# An antibody Fv against a HEAT repeat protein from Acidianus

The starting design was an antibody Fv, a pair of heavy-chain and light-chain variable domains, for which no reliable placement on the target could be predicted. That target was a HEAT repeat domain-containing protein from Acidianus, possibly a single domain of it.

Target sequence: MESRIKEYLQSEDKELKHEAWNYVEAHYKELGKDFIIEMLKFPDTGTRYRAWNFVKKLVEEKFLTVEECKALSPYFLEMLKDNNVVVRALSWYVTLIPLIDIGIIDKEKVVKEYSRYLCEIKEQEYKDVLEEVREELGIKC

Starting design: VH: EVKLEESGGGLVQPGGSMKLSCVASGFHLYNKYINWVRQSPEKGLEWVAEIYIDLFEDVTYYAESVKGRFTISSDKSKRSVYLQMNNLRAEDTGIYFCSLSNPFGSYWGQGTLVTVSS VL: QAVVTQESALTTSPGETVTLTCRSSTGTVTDIQYANWVQEKPDHLFTGLIGGTDSRLPGVPARFSGSLIGDKAALTITGAQTDDEAIYFCALRYLGYTVFGGGTKLTVL

Structure prediction before any mutation:
Amino acid sequence: MESRIKEYLQSEDKELKHEAWNYVEAHYKELGKDFIIEMLKFPDTGTRYRAWNFVKKLVEEKFLTVEECKALSPYFLEMLKDNNVVVRALSWYVTLIPLIDIGIIDKEKVVKEYSRYLCEIKEQEYKDVLEEVREELGIKC
Amino acid sequence: EVKLEESGGGLVQPGGSMKLSCVASGFHLYNKYINWVRQSPEKGLEWVAEIYIDLFEDVTYYAESVKGRFTISSDKSKRSVYLQMNNLRAEDTGIYFCSLSNPFGSYWGQGTLVTVSS
Amino acid sequence: QAVVTQESALTTSPGETVTLTCRSSTGTVTDIQYANWVQEKPDHLFTGLIGGTDSRLPGVPARFSGSLIGDKAALTITGAQTDDEAIYFCALRYLGYTVFGGGTKLTVL
Repeated sequence: MESRIKEYLQSEDKELKHEAWNYVEAHYKELGKDFIIEMLKFPDTGTRYRAWNFVKKLVEEKFLTVEECKALSPYFLEMLKDNNVVVRALSWYVTLIPLIDIGIIDKEKVVKEYSRYLCEIKEQEYKDVLEEVREELGIKC
Repeated sequence: EVKLEESGGGLVQPGGSMKLSCVASGFHLYNKYINWVRQSPEKGLEWVAEIYIDLFEDVTYYAESVKGRFTISSDKSKRSVYLQMNNLRAEDTGIYFCSLSNPFGSYWGQGTLVTVSS
Repeated sequence: QAVVTQESALTTSPGETVTLTCRSSTGTVTDIQYANWVQEKPDHLFTGLIGGTDSRLPGVPARFSGSLIGDKAALTITGAQTDDEAIYFCALRYLGYTVFGGGTKLTVL
């Protein structure tokens, strides 16, 4: 079961991958902490992105601790500098702020060490959303 | 504030085509579920289609009654979701709403009327 | 294809607590059905109340709460008001589709 789910979570079939992730969200307590930690480190970027967007719920329900998630934060932080502009932009806009708010990611560290990766995004489709991020974090490009 | 506004409804003959639009304001579409739902006197509320705006590719689902005839799509830069309806039938008549749902509730537009009649 | 069943009508009085239920033909409703509760008032005015089983939308009065009770999803109105008279729909999400219940007409006398 678990190995079949992991196969689906990296599938090129986007509906199968999405349904597999919905299963993980619904059954994370049965799948166990080690399985979820593996999702936070998962090689498939789409699944790892979904996993990091799930972290706030996991911490609020005390399934994971803030300290456990801090230890895994390098697997999120690499997405803030991903070569794929979609991954980078959405990691900054969708995922980062909630992780700062719950104390997993240090705002000052990100501003000091990662700001250039945000500022290098020039694609027009992200202009308004990334301005919101810059204002929230106090990042001047 | 979250707002959704539908447009594009009207009168159309059976076999015809129509495209509905839903414009979102007050939120972005990423990692959101946007649904089309229709209401008719005969069937009440009926879910029609869903789009989830994923990292690389959108994920779409359709009610069995509309598969192969309807297509849901998005334009993220315009914060818009569309429903292309082809080969329309009388039973497709109803008020069409777009709604933002999952996981934290639903926001609804005002609806747009689609009438499929000879 | 699943069927979602709601009470067709309920009557309550101002100040009373009333609970509306949402049953799935597939068995027990859990969090993976992402139960949504929506209020319809005249002229097809739909207002979302609860999503994801128990999450109140911003601006929804605290008297509305969502939960799982037994094998069903539930909407509880604690201290009903006359303005709560409306039709209440639930929706349950399944793998690849969503189903609405038939709606519960709530009368507040």

Nothing here was measured: the structures were predicted, and the effect of each edit was inferred from how the modelled interface scored. Residues are numbered sequentially along each chain, not by an antibody scheme. Each candidate was made from the running best and compared with it.

## The heavy-chain CDR-H1 and CDR-H2 loops

The first candidate carried heavy-chain L55I in CDR-H2, where the uncertain pose left the original leucine without assignable partners. It ranked far higher than the start and became the running best. Ile55 lay against target Tyr49, Val87 and Leu90, a largely hydrophobic patch. Isoleucine matches leucine in size but branches closer to the backbone, so shape or loop conformation probably made the difference.

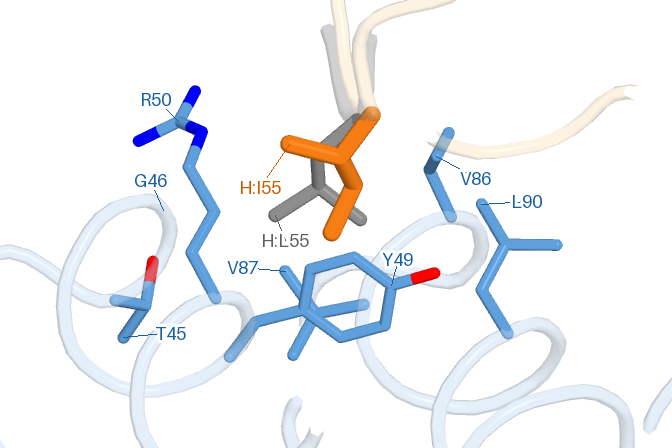
Heavy-chain L55I, with the old side chain in gray, the new one in orange and target residues, including Tyr49, Val87 and Leu90, in blue. Each close-up shows one of several predicted models, with close polar atoms joined by dashes; some don't hold up in repeat predictions, and the text doesn't count them.

Heavy-chain Y30A removed a CDR-H1 ring that rested on target Leu90, Tyr93 and Val94. The candidate scored far below the running best. The Fv could no longer be placed reliably, which suggested that a methyl group left too much of this nonpolar surface uncovered.

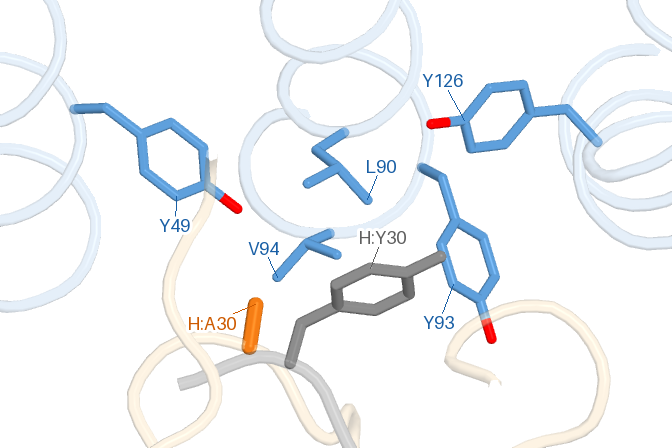
Heavy-chain Y30A beside target Leu90, Tyr93 and Val94.

In the same loop, heavy-chain Y33S replaced a tyrosine that hydrogen-bonded to target His18 and Asn22 and leaned on the histidine. The ranking hardly moved, and the edit was not kept. Serine only grazed His18, while contacts shifted elsewhere: heavy-chain Tyr61 gained a hydrogen bond to that histidine, and heavy-chain Asn31 lost one to target Tyr49. Such gains and losses may have balanced.

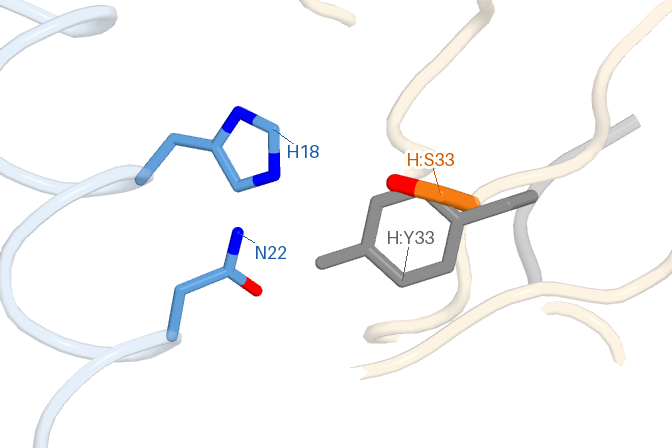
Heavy-chain Y33S with target His18 and Asn22.

Heavy-chain V59L lengthened a CDR-H2 side chain that touched target Lys14, Glu15 and His18. This candidate ranked lower. Leucine lost touch with Glu15, and the backbone of neighbouring heavy-chain Asp58 lost its hydrogen bond to Lys14. Valine's branching at the beta carbon may have suited the loop better, though the lost contacts were not necessarily the cause.

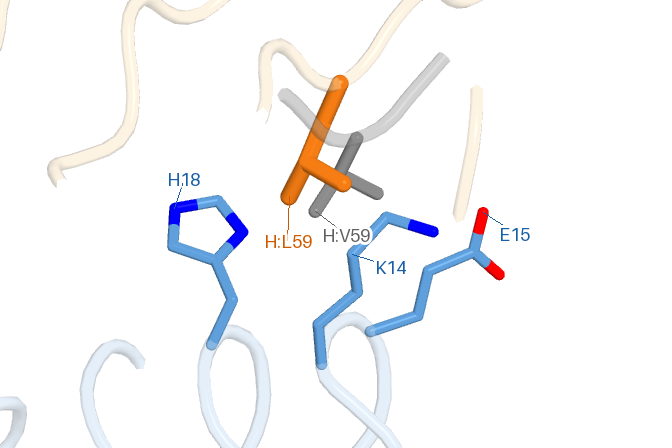
Heavy-chain V59L near target Lys14, Glu15 and His18.

## The light-chain loops and the aromatic contacts

Light-chain I32D put a carboxylate in place of a CDR-L1 isoleucine that lay against target His27. The edit was predicted to boost binding and was carried forward. Aspartate kept the contact and added a hydrogen bond to the histidine. An imidazole ring can donate such a bond, which likely made an acceptor a better partner than a hydrocarbon.

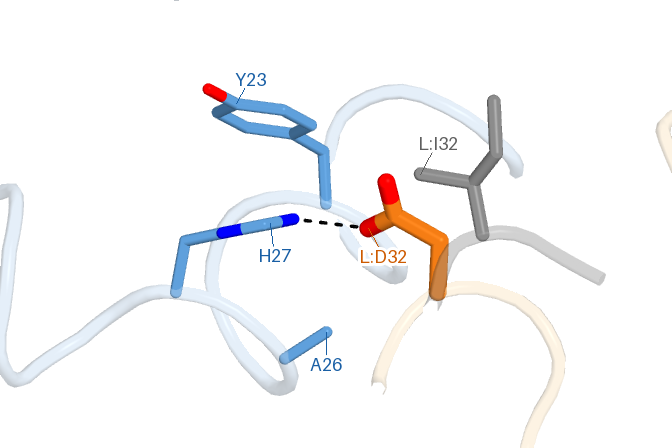
Light-chain I32D with target Tyr23, Ala26 and His27.

Heavy-chain F56I exchanged the CDR-H2 phenylalanine covering target Val86 and Val87 for a smaller, aliphatic residue. The candidate ranked far lower, and no dependable pose emerged. Hydrophobicity alone was apparently insufficient; the reach or flat face of the ring may have been needed.

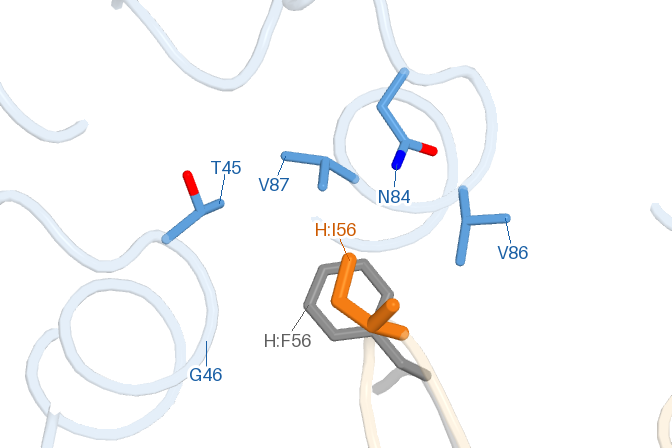
Heavy-chain F56I near target Asn84, Val86 and Val87.

Light-chain Y34D altered a CDR-L1 tyrosine that hydrogen-bonded to the backbone of target Asn22. It scored far below the running best, again without a trustworthy placement. One possible reason was the new negative charge, which would be costly to shield from water and could be repelled by nearby target Glu25.

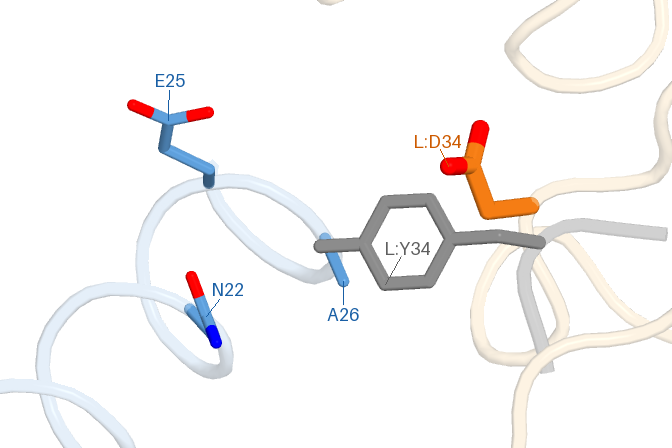
Light-chain Y34D beside target Asn22, Glu25 and Ala26.

In CDR-L3, light-chain L95F enlarged a residue in contact with target Glu19. The candidate scored above the running best and took its place. Phenylalanine met the same glutamate, while heavy-chain Val59 gained contact with target Lys14 and heavy-chain Tyr61 stopped leaning on target His18. The ring may have filled the space more fully, but the contacts offered no clear explanation.

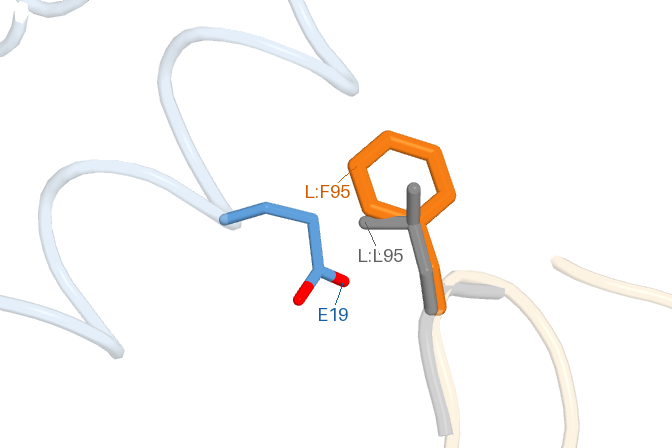
Light-chain L95F with target Glu19.

The next candidate combined heavy-chain H28N/light-chain Y34L. The histidine had rested on target Tyr93 and Val94, while the tyrosine bonded to the backbone of target Asn22 and touched Ala26. Together the edits ranked far lower. Asparagine retained only Tyr93 and leucine only Ala26, and heavy-chain Tyr33 lost its hydrogen bond to target His18. This candidate alone could not show how much each edit contributed.

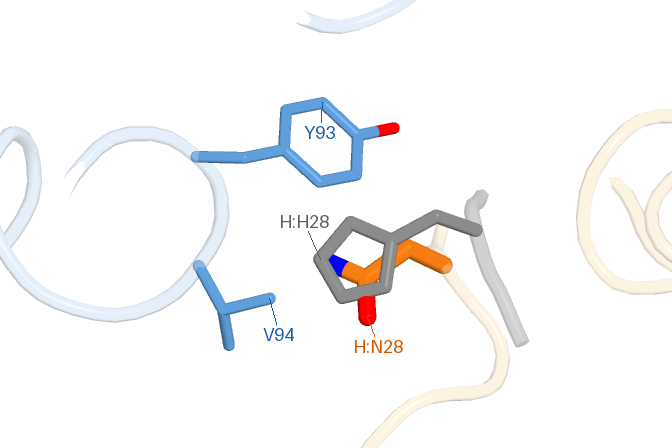
Heavy-chain H28N, one edit of the pair, with target Tyr93 and Val94.

## Around the target helix from Lys14 to His27

Heavy-chain V59I revisited the valine lying against target Lys14, Glu15 and His18. It scored about level with the running best, and valine stayed. Like leucine, isoleucine lost the Glu15 contact and the hydrogen bond from the heavy-chain Asp58 backbone; the salt bridge between heavy-chain Glu57 and target Lys14 also disappeared. The shared losses therefore did not explain leucine's lower rank. Beta branching, common to valine and isoleucine, fitted better, although new light-chain contacts with target Leu16 and His27 may have compensated here.

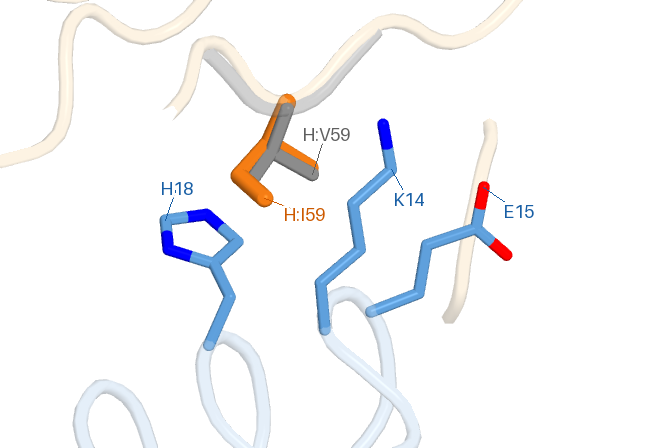
Heavy-chain V59I near target Lys14, Glu15 and His18.

Light-chain D54S removed a charge from a CDR-L2 position that had no lasting contact with the target. Predicted binding was essentially unchanged, and the edit was set aside. Serine found no partner either, as expected for a site outside the interface.

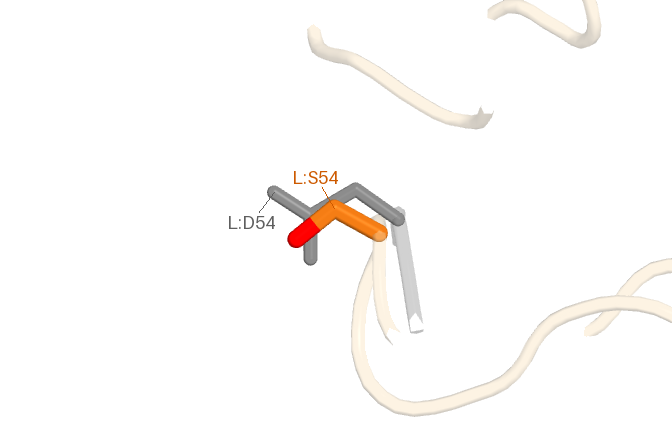
Light-chain D54S, with no target residue close enough to be drawn.

Light-chain Y34L then appeared alone, replacing the tyrosine that reached target Ala26 and the Asn22 backbone. The candidate ranked about the same and was not kept. Leucine made no persistent target contact, so the tyrosine's hydrogen bond seemed dispensable. The earlier fall with aspartate more likely reflected what it introduced, a short charged group, than the bond it removed.

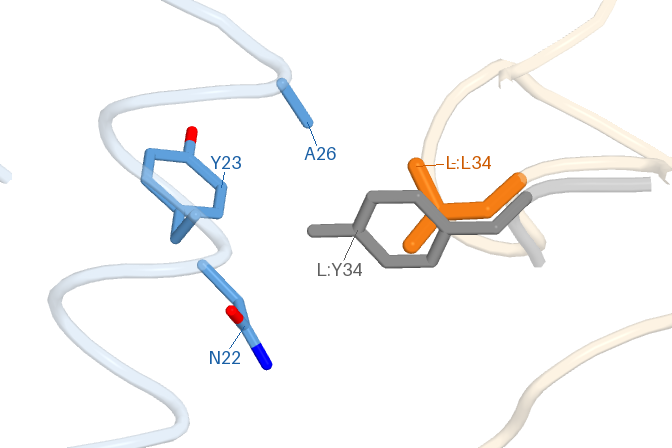
Light-chain Y34L beside target Asn22, Tyr23 and Ala26.

Heavy-chain Y33T/light-chain S55N changed both the tyrosine bonded to target His18 and Asn22 and a CDR-L2 serine with no regular partner. The pair scored on a par with the running best, which was retained. Threonine only brushed His18, and asparagine scarcely reached target Lys57 and Glu61. As with serine earlier, a small hydroxyl-bearing residue seemed acceptable at heavy-chain position 33, though the paired edits could have offset each other.

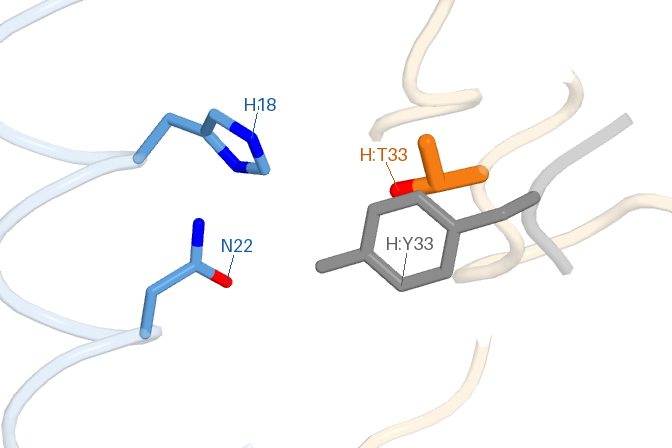
Heavy-chain Y33T with target His18 and Asn22.

## The flanks of the interface and CDR-H3

On its own, heavy-chain H28N replaced the CDR-H1 histidine that spanned target Tyr93 and Val94. The edit was predicted to diminish binding. Asparagine kept Tyr93 but lost Val94, probably because an amide offers less packing surface than a ring. The drop was smaller than with light-chain Y34L alongside, suggesting that an edit tolerated alone could become costly once another contact was weakened.

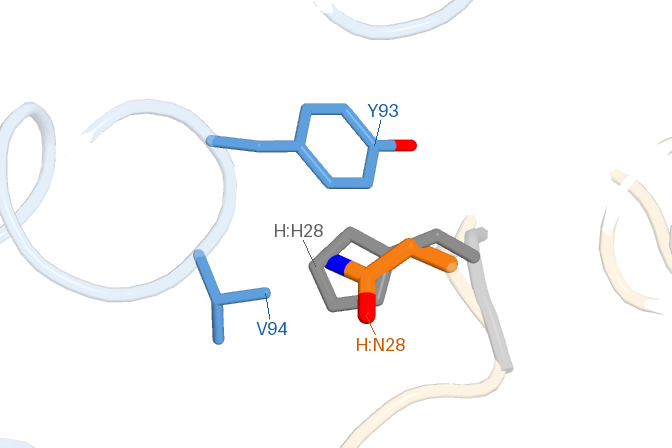
Heavy-chain H28N beside target Tyr93 and Val94.

Heavy-chain F104I/light-chain D31L altered residues in CDR-H3 and CDR-L1, neither of which had consistently touched the target. This candidate ranked higher and became the running best. Heavy-chain Ile104 still had no steady partner, whereas light-chain Leu31 settled against target Ala26 and light-chain Asp32 packed against target His27. The new nonpolar contact was a plausible cause, but an indirect effect of Ile104 was also possible, and neither edit was tested alone.

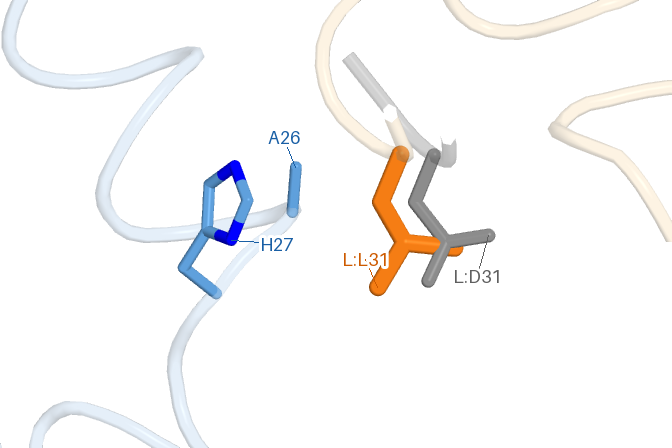
Light-chain D31L with target Ala26 and His27.

Heavy-chain H28N recurred on this new background, where the histidine still lay on target Tyr93 and Val94. The candidate scored below the running best. Asparagine again gave up Val94, supporting the inference that the ring's broader contact mattered.

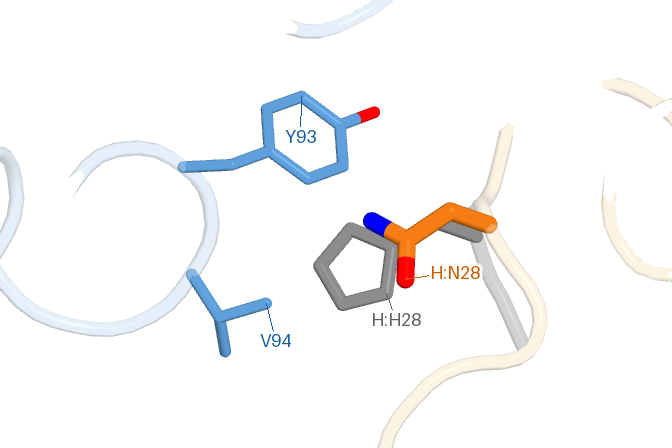
Heavy-chain H28N near target Tyr93 and Val94.

## The assembled interface

The best design overall carried heavy-chain L55I/F104I and light-chain D31L/I32D/L95F. It ranked far higher than the start, and its interface was predicted with confidence.

Final design: VH: EVKLEESGGGLVQPGGSMKLSCVASGFHLYNKYINWVRQSPEKGLEWVAEIYIDIFEDVTYYAESVKGRFTISSDKSKRSVYLQMNNLRAEDTGIYFCSLSNPIGSYWGQGTLVTVSS VL: QAVVTQESALTTSPGETVTLTCRSSTGTVTLDQYANWVQEKPDHLFTGLIGGTDSRLPGVPARFSGSLIGDKAALTITGAQTDDEAIYFCALRYFGYTVFGGGTKLTVL

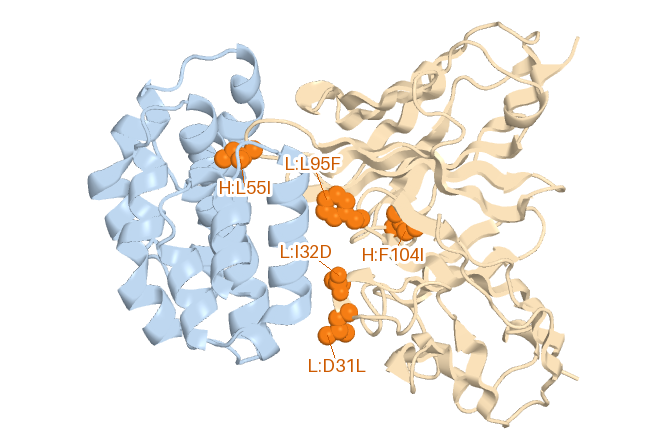
The whole final complex, with the target in pale blue, the binder in pale orange and side chains that differ from the start as orange spheres.

The predictions favored closely fitted nonpolar cover for the target surface formed by Tyr49, Val87, Leu90, Tyr93 and Val94. On the heavy chain, this meant isoleucine at position 55 and the rings of His28, Tyr30 and Phe56. On the light chain, they favored a hydrogen-bond acceptor at 32 facing target His27, phenylalanine at 95 against target Glu19 and, less certainly, leucine at 31 beside target Ala26. Modelled salt bridges joined heavy-chain Asp54 to target Arg50, heavy-chain Glu57 to target Lys14 and light-chain Arg93 to target Glu19, but those binder residues were never edited.

The predictions disfavored replacing the rings at heavy-chain 28, 30 and 56 with smaller groups, placing leucine at heavy-chain 55 or 59, and placing aspartate at light-chain 34. They tolerated serine at heavy-chain 33 and, as a lone edit, leucine at light-chain 34, so the hydrogen bonds of those tyrosines appeared less worth preserving than the fit against the hydrophobic patch.